Designing a minibinder against SdhE

The target is the FAD assembly factor SdhE from Pseudomonadota.

Target sequence: MDRNRLFWASRRGMLELDLVLLPFLDNIYETLEPEDQQRYVRLMDEQDQDLFAWFMRREDPADPDLLRIVQIIRDNTGLQQ

Starting binder: SRKEYIQYLLRKLLEKMRKLIERLKTAGKEEMEEIVAVVKMYKALVENYGDPEIKRIFDKLLAEFLKILAERRAEQ

Co-folded model of the target and the binder:
Amino acid sequence: MDRNRLFWASRRGMLELDLVLLPFLDNIYETLEPEDQQRYVRLMDEQDQDLFAWFMRREDPADPDLLRIVQIIRDNTGLQQ
Amino acid sequence: SRKEYIQYLLRKLLEKMRKLIERLKTAGKEEMEEIVAVVKMYKALVENYGDPEIKRIFDKLLAEFLKILAERRAEQ
């Protein structure tokens, strides 16, 4: 995915989500293995209320691929459970 | 720049932190736990991405938050 399109997909307009996702995109995304990059792109298709629950309320997604990338984001933003 | 945008968002987060401190003063038990979860997240975001001024302001707000939280928990 084009990096500019990925930025716009990552910018959710919610203060908390932008603060989780945008620094991750800027600092960590390029260091990920290709499969995990694809998982991040997949995660951007999810709704804001689900993302909020996963990062802010520390709930886990049911999909194992989503769970993996959510945990990677948590580990790199200090949001471990 | 994106770094400047992140600092702008973090300053907005400081204002929301102030509001959470006020709500903590009268929150019920369930709302208190929700507020605590959000504040833990704010702490992580500020520690990871905040400039020194934002970190300094947040540390003062966190100290106030923790004092009030301890008082509210002692009342239970």

All structures here are computed, so every effect on binding is a prediction, not a measurement.

1. Problem: The starting binder is the first reference. Its Y5, on helix 1, hydrogen-bonds to target R11 and touches L22, while its A37, on helix 2, grazes target M56. What do Y5E and A37S do? Solution: They are predicted to improve binding, and this mutant becomes the reference. E5 forms a salt bridge with target R11, and S37 hydrogen-bonds to the M56 backbone. Either polar contact could explain the gain.

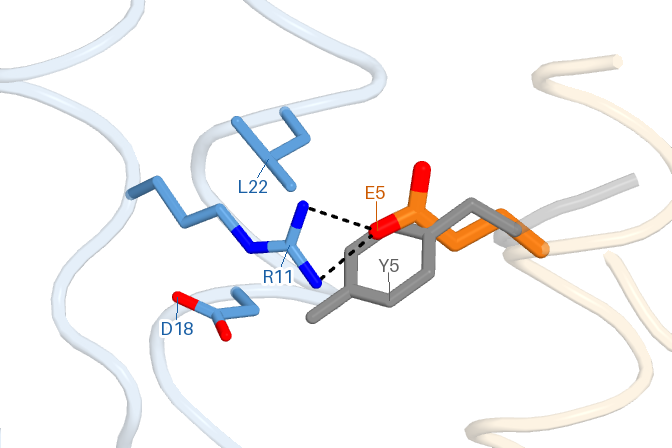
Y5E, with the old side chain gray, the new one orange, and target R11, D18 and L22 blue. Each close-up shows one of several predicted models, with close polar atoms joined by dashes; a bond that most other predictions lack is treated as absent in the text.

2. Problem: Binder M41, on helix 2, lies against target V20, F55, M56 and L79; A63, on helix 3, makes no lasting contact. How do M41R and A63P fare? Solution: Binding is predicted to improve, and both changes are kept. R41 meets target M56, R58 and L79 and hydrogen-bonds to the Q81 backbone. That bond may outweigh repulsion from R58, though a contribution from P63 cannot be excluded.

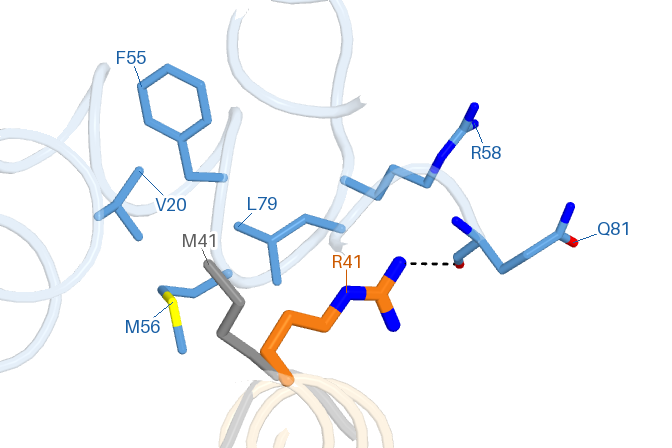
M41R beside target M56, R58, L79 and Q81.

3. Problem: Binder L9, on helix 1, touches target L15 and L19; on helix 2, V38 touches target F52 and R41 reaches Q81. What follows from L9K, V38S and R41D? Solution: The trio is predicted to impair binding. K9 and D41 form salt bridges with target D18 and R58, respectively, but S38 loses F52, and hydrogen bonds to target E16, M56 and Q81 disappear. The new charge pairs apparently cannot compensate.

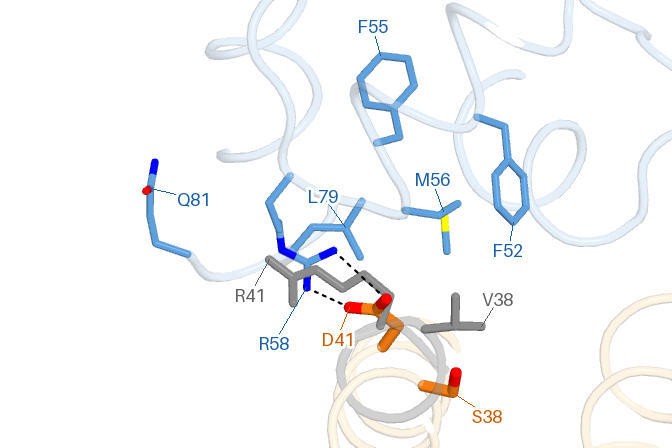
R41D and V38S near target F52, M56, R58 and Q81.

4. Problem: On binder helix 2, V38 touches target F52, A44 brushes G78 and L79, and N48 hydrogen-bonds to the T77 backbone. What about V38I, A44G and N48F? Solution: These changes are predicted to improve binding and join the reference. I38 keeps F52, G44 skims G78, and F48 rests across target N76, T77 and G78. Broader coverage of this stretch may help, but no change is tested alone.

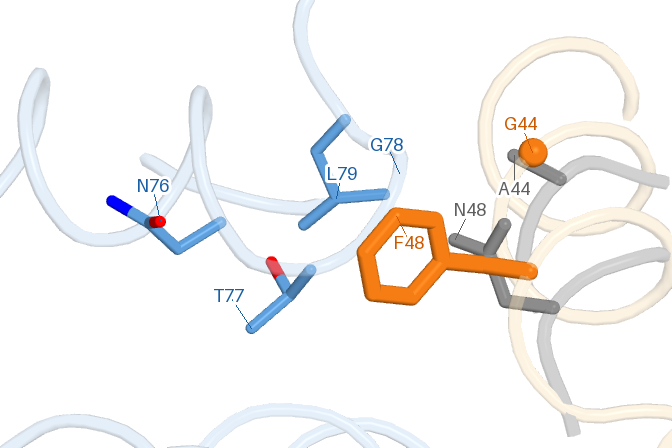
N48F and A44G alongside target N76, T77, G78 and L79.

5. Problem: Binder I6, on helix 1, touches target L19 and P23. On helix 2, Y42 hydrogen-bonds to target E16, and Y49 meets P23 and T77. What do I6R, Y42R and Y49E bring? Solution: They are predicted to impair binding severely. No reliable bound arrangement emerges, perhaps because charged groups suit these partly nonpolar contacts poorly.

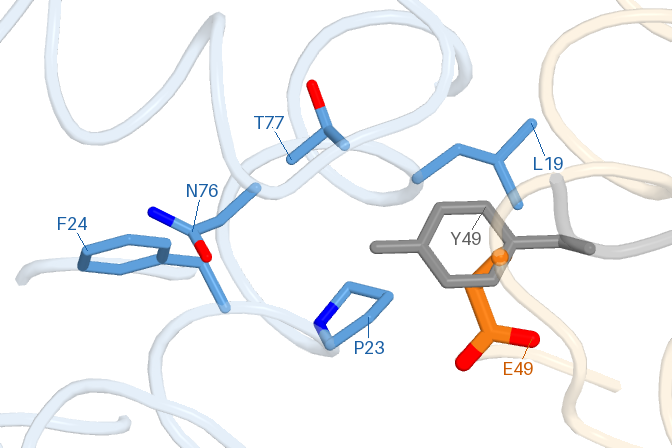
Y49E with target L19, P23 and T77.

6. Problem: Along binder helix 2, R41 bonds to target Q81, G44 grazes G78, and L45 touches V20 and L79. How does a mutant with R41W, G44N and L45Y compare? Solution: Predicted binding is far weaker. The binder cannot be placed with confidence, so crowding by the larger side chains is only a guess.

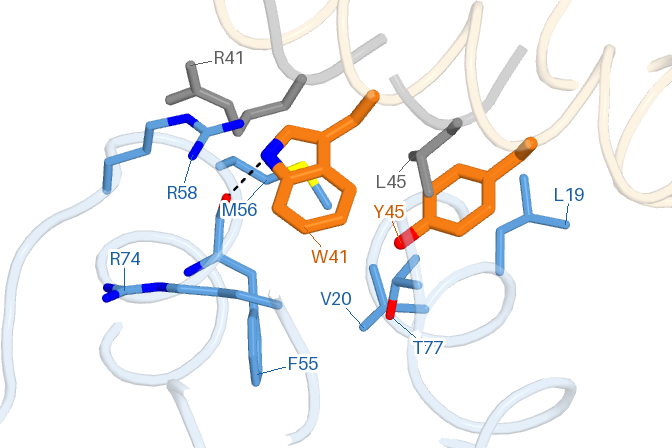
R41W and L45Y near target V20, F55, M56 and R58.

7. Problem: Binder E5 pairs with target R11, R41 bonds to Q81, and G44 skims G78. What happens with E5Y, R41F and G44V? Solution: The combination is predicted to impair binding. Y5 regains its original contacts, V44 meets target G78 and L79, and F41 reaches a patch including V20 and F52. However, the Q81 bond goes, and binder S37, I38 and Y42 lose contacts, suggesting that the ring unsettles its neighbours.

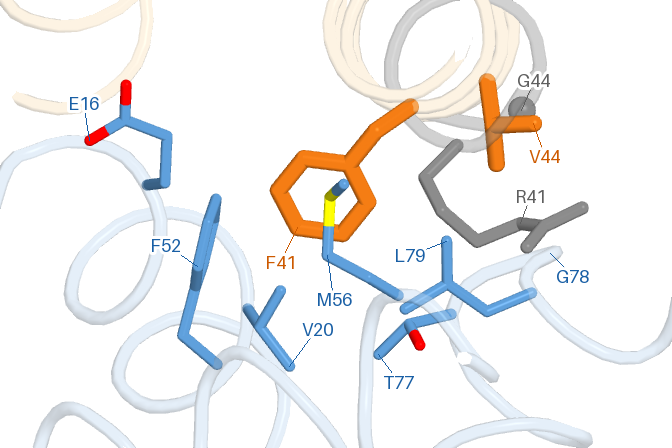
R41F and G44V among target V20, F52, G78 and L79.

8. Problem: Binder R41 lies along target F55, M56, R58 and L79, and Y49 touches P23 and T77. What is the effect of R41H and Y49F? Solution: Together they are predicted to impair binding greatly. With no dependable complex, contacts cannot explain why. Histidine's shorter reach or the missing tyrosine hydroxyl could matter.

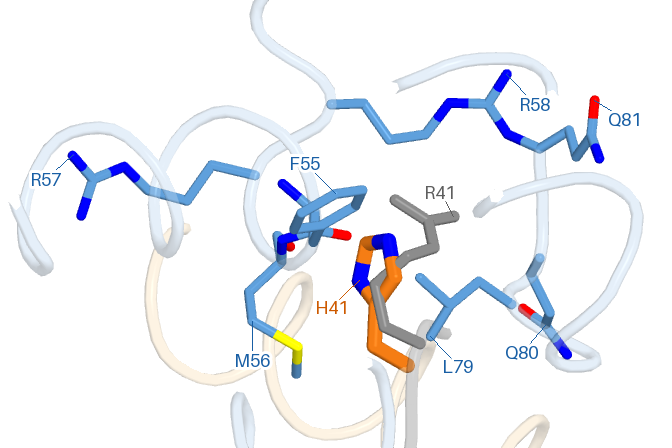
R41H with target M56, R58, L79 and Q81.

9. Problem: Binder R2, on helix 1, forms a salt bridge with target D26, and R41 bonds to Q81. Where do R2S and R41F lead? Solution: Binding is predicted to weaken. S2 hardly reaches D26, and F41 again gains nonpolar contacts while the backbone bonds to target M56 and Q81 vanish. Losses at either site could be responsible, despite a new salt bridge from binder E34 to target R58.

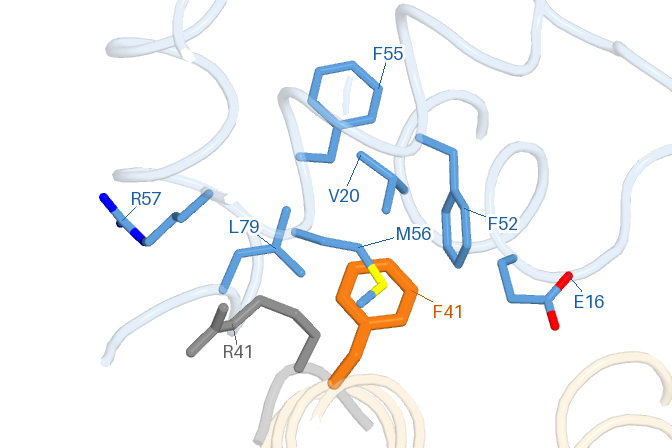
R41F beside target V20, F52, F55 and M56.

10. Problem: On binder helix 2, E34 touches target R57, L45 touches V20 and L79, and F48 spans N76 to G78. What do E34L, L45F and F48H do? Solution: They are predicted to impair binding sharply. L34 loses R57, H48 keeps only G78, and F45 extends to target E16 and L19. Binder K16 loses its salt bridge with target E16, so the bulkier F45 may disturb helix 1's fit.

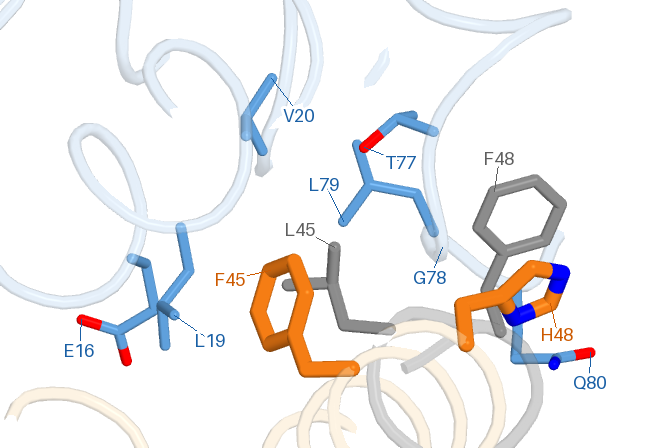
L45F and F48H near target E16, L19, V20 and G78.

11. Problem: Binder S37 bonds to the backbone of target M56, Y42 contacts E16 and M56, and Y49 meets P23 and T77. How do S37Y, Y42Q and Y49L fare? Solution: A large loss of binding is predicted. Y37 touches target R57 but lacks the backbone bond, Q42 keeps E16 but loses M56, and L49 trades T77 for L19. A looser hold around M56 is a plausible cause.

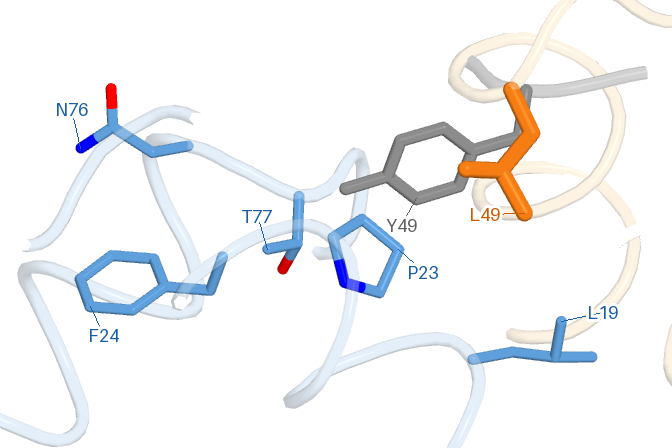
Y49L alongside target L19, P23 and T77.

12. Problem: Binder L13, on helix 1, rests on target L15 and L19, while G44 grazes G78. What comes of L13V and G44H? Solution: The pair is predicted to impair binding greatly. The shorter V13 loses L19, H44 only brushes the target's tail, and binder R41 loses target F55. Poorer nonpolar packing may contribute, though these modest shifts do not fully explain the drop.

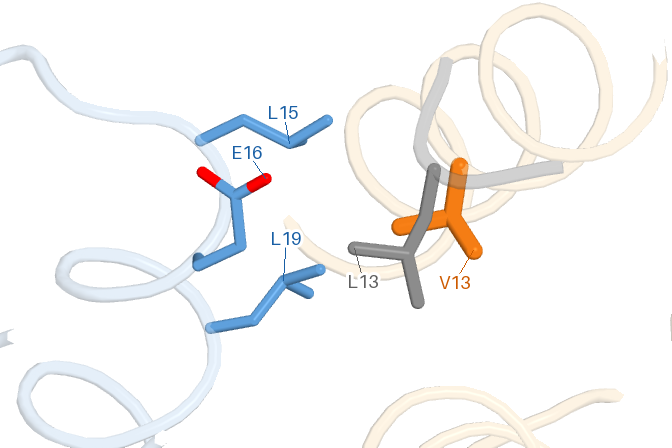
L13V with target L15, E16 and L19.

13. Problem: Binder L9 covers target L15 and L19, and L45 covers V20 and L79. What about L9E and L45P? Solution: Predicted binding falls steeply, and the binder's placement is uncertain. Proline may distort helix 2, while glutamate would bring negative charge near target D18.

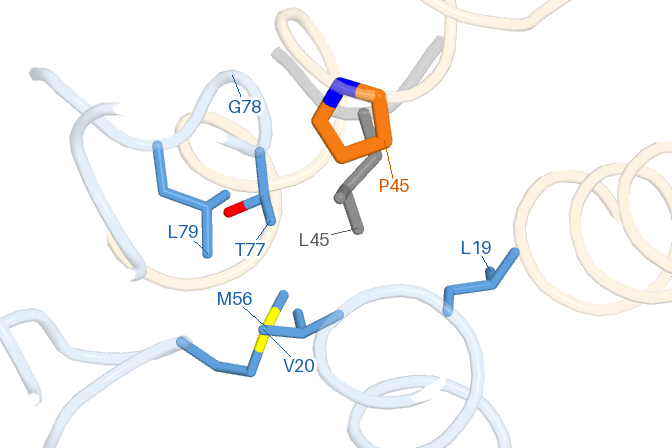
L45P, overlaid on the reference's pose, near target V20 and L79.

14. Problem: Binder L9 touches target L15 and L19, and F48 lies over N76 to G78. How does a mutant with L9K and F48T compare? Solution: Predicted binding is essentially unchanged, so the reference stays. K9 keeps both leucine contacts and pairs with target D18, but sits near the positive R11, which loses its bridge to binder E5. T48 touches only T77. Gains and losses may cancel.

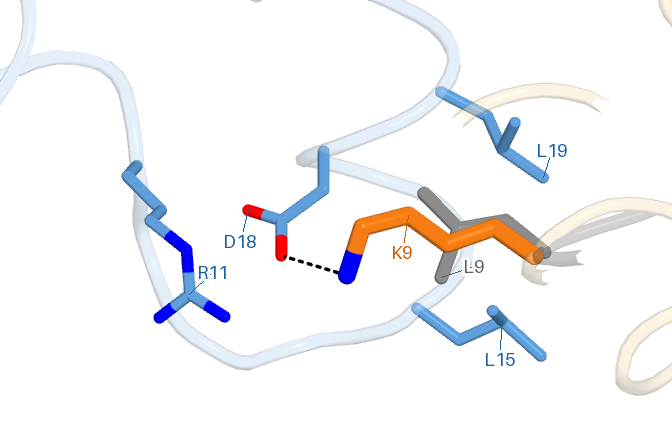
L9K among target R11, L15, D18 and L19.

15. Problem: Binder R41 bonds to target Q81, and Y49 rests on P23 and T77. What do R41L and Y49H bring? Solution: They are predicted to impair binding. L41 touches target E16, F52, M56 and L79 but cannot bond to Q81, and H49 keeps only P23. Binder S37 switches from target M56 to R58, and binder I38 and Y42 lose packing, which may add to the cost.

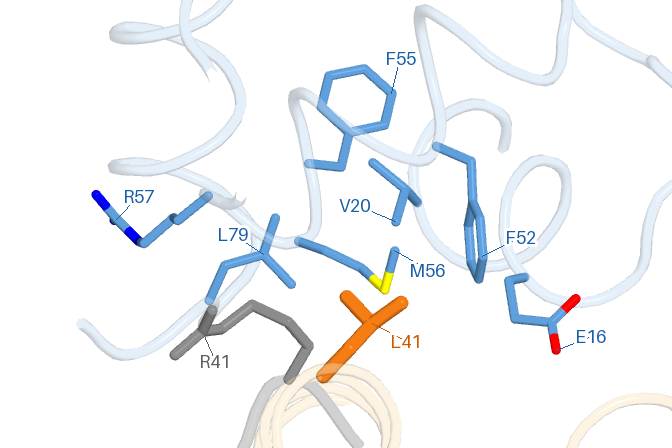
R41L beside target E16, F52, M56 and L79.

16. Problem: Binder R41 reaches target Q81, and F48 covers N76 to G78. What happens with R41F and F48N? Solution: This pair is predicted to impair binding. N48 recovers its bond to the target T77 backbone, while F41 packs broadly and the M56 and Q81 bonds are lost. That recurring pattern points toward position 41, without isolating it.

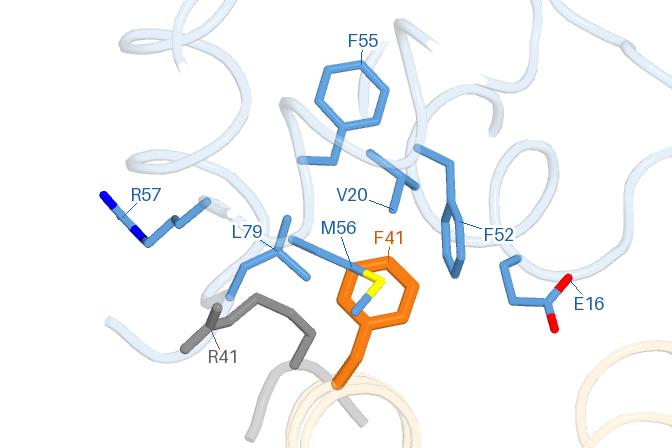
R41F near target V20, F52, M56 and L79.

The best design is mutant 4, which carries Y5E, A37S, V38I, M41R, A44G, N48F and A63P and is predicted to bind far better than the starting binder.

Final binder: SRKEEIQYLLRKLLEKMRKLIERLKTAGKEEMEEIVSIVKRYKGLVEFYGDPEIKRIFDKLLPEFLKILAERRAEQ

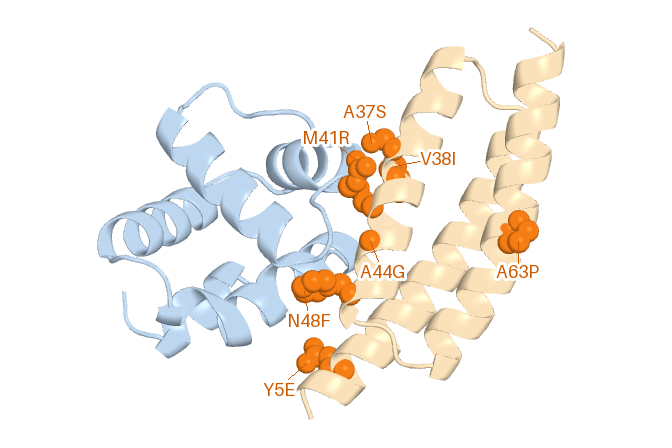
The final complex, with the target pale blue, the binder pale orange and side chains that differ from the start as orange spheres.

On binder helix 1, the predictions favor nonpolar I6, L9, L10 and L13 over target L15, L19 and P23, although lysine appears tolerable at position 9. Complementary charges surround them: binder R2, E5 and K16 pair with target D26, R11 and E16, respectively.

On helix 2, they favor a small hydrogen-bonding residue at 37 and arginine at 41, both reaching target backbone. Aliphatic side chains at 38 and 45, tyrosines at 42 and 49, glycine at 44 and, less decisively, phenylanaline at 48 complete the surface. Because the changes come in groups, these preferences are inferences. The predictions argue against trading R41 for extra nonpolar contact, enlarging 44, putting a ring or proline at 45, shortening L13, or adding several charges to the nonpolar face.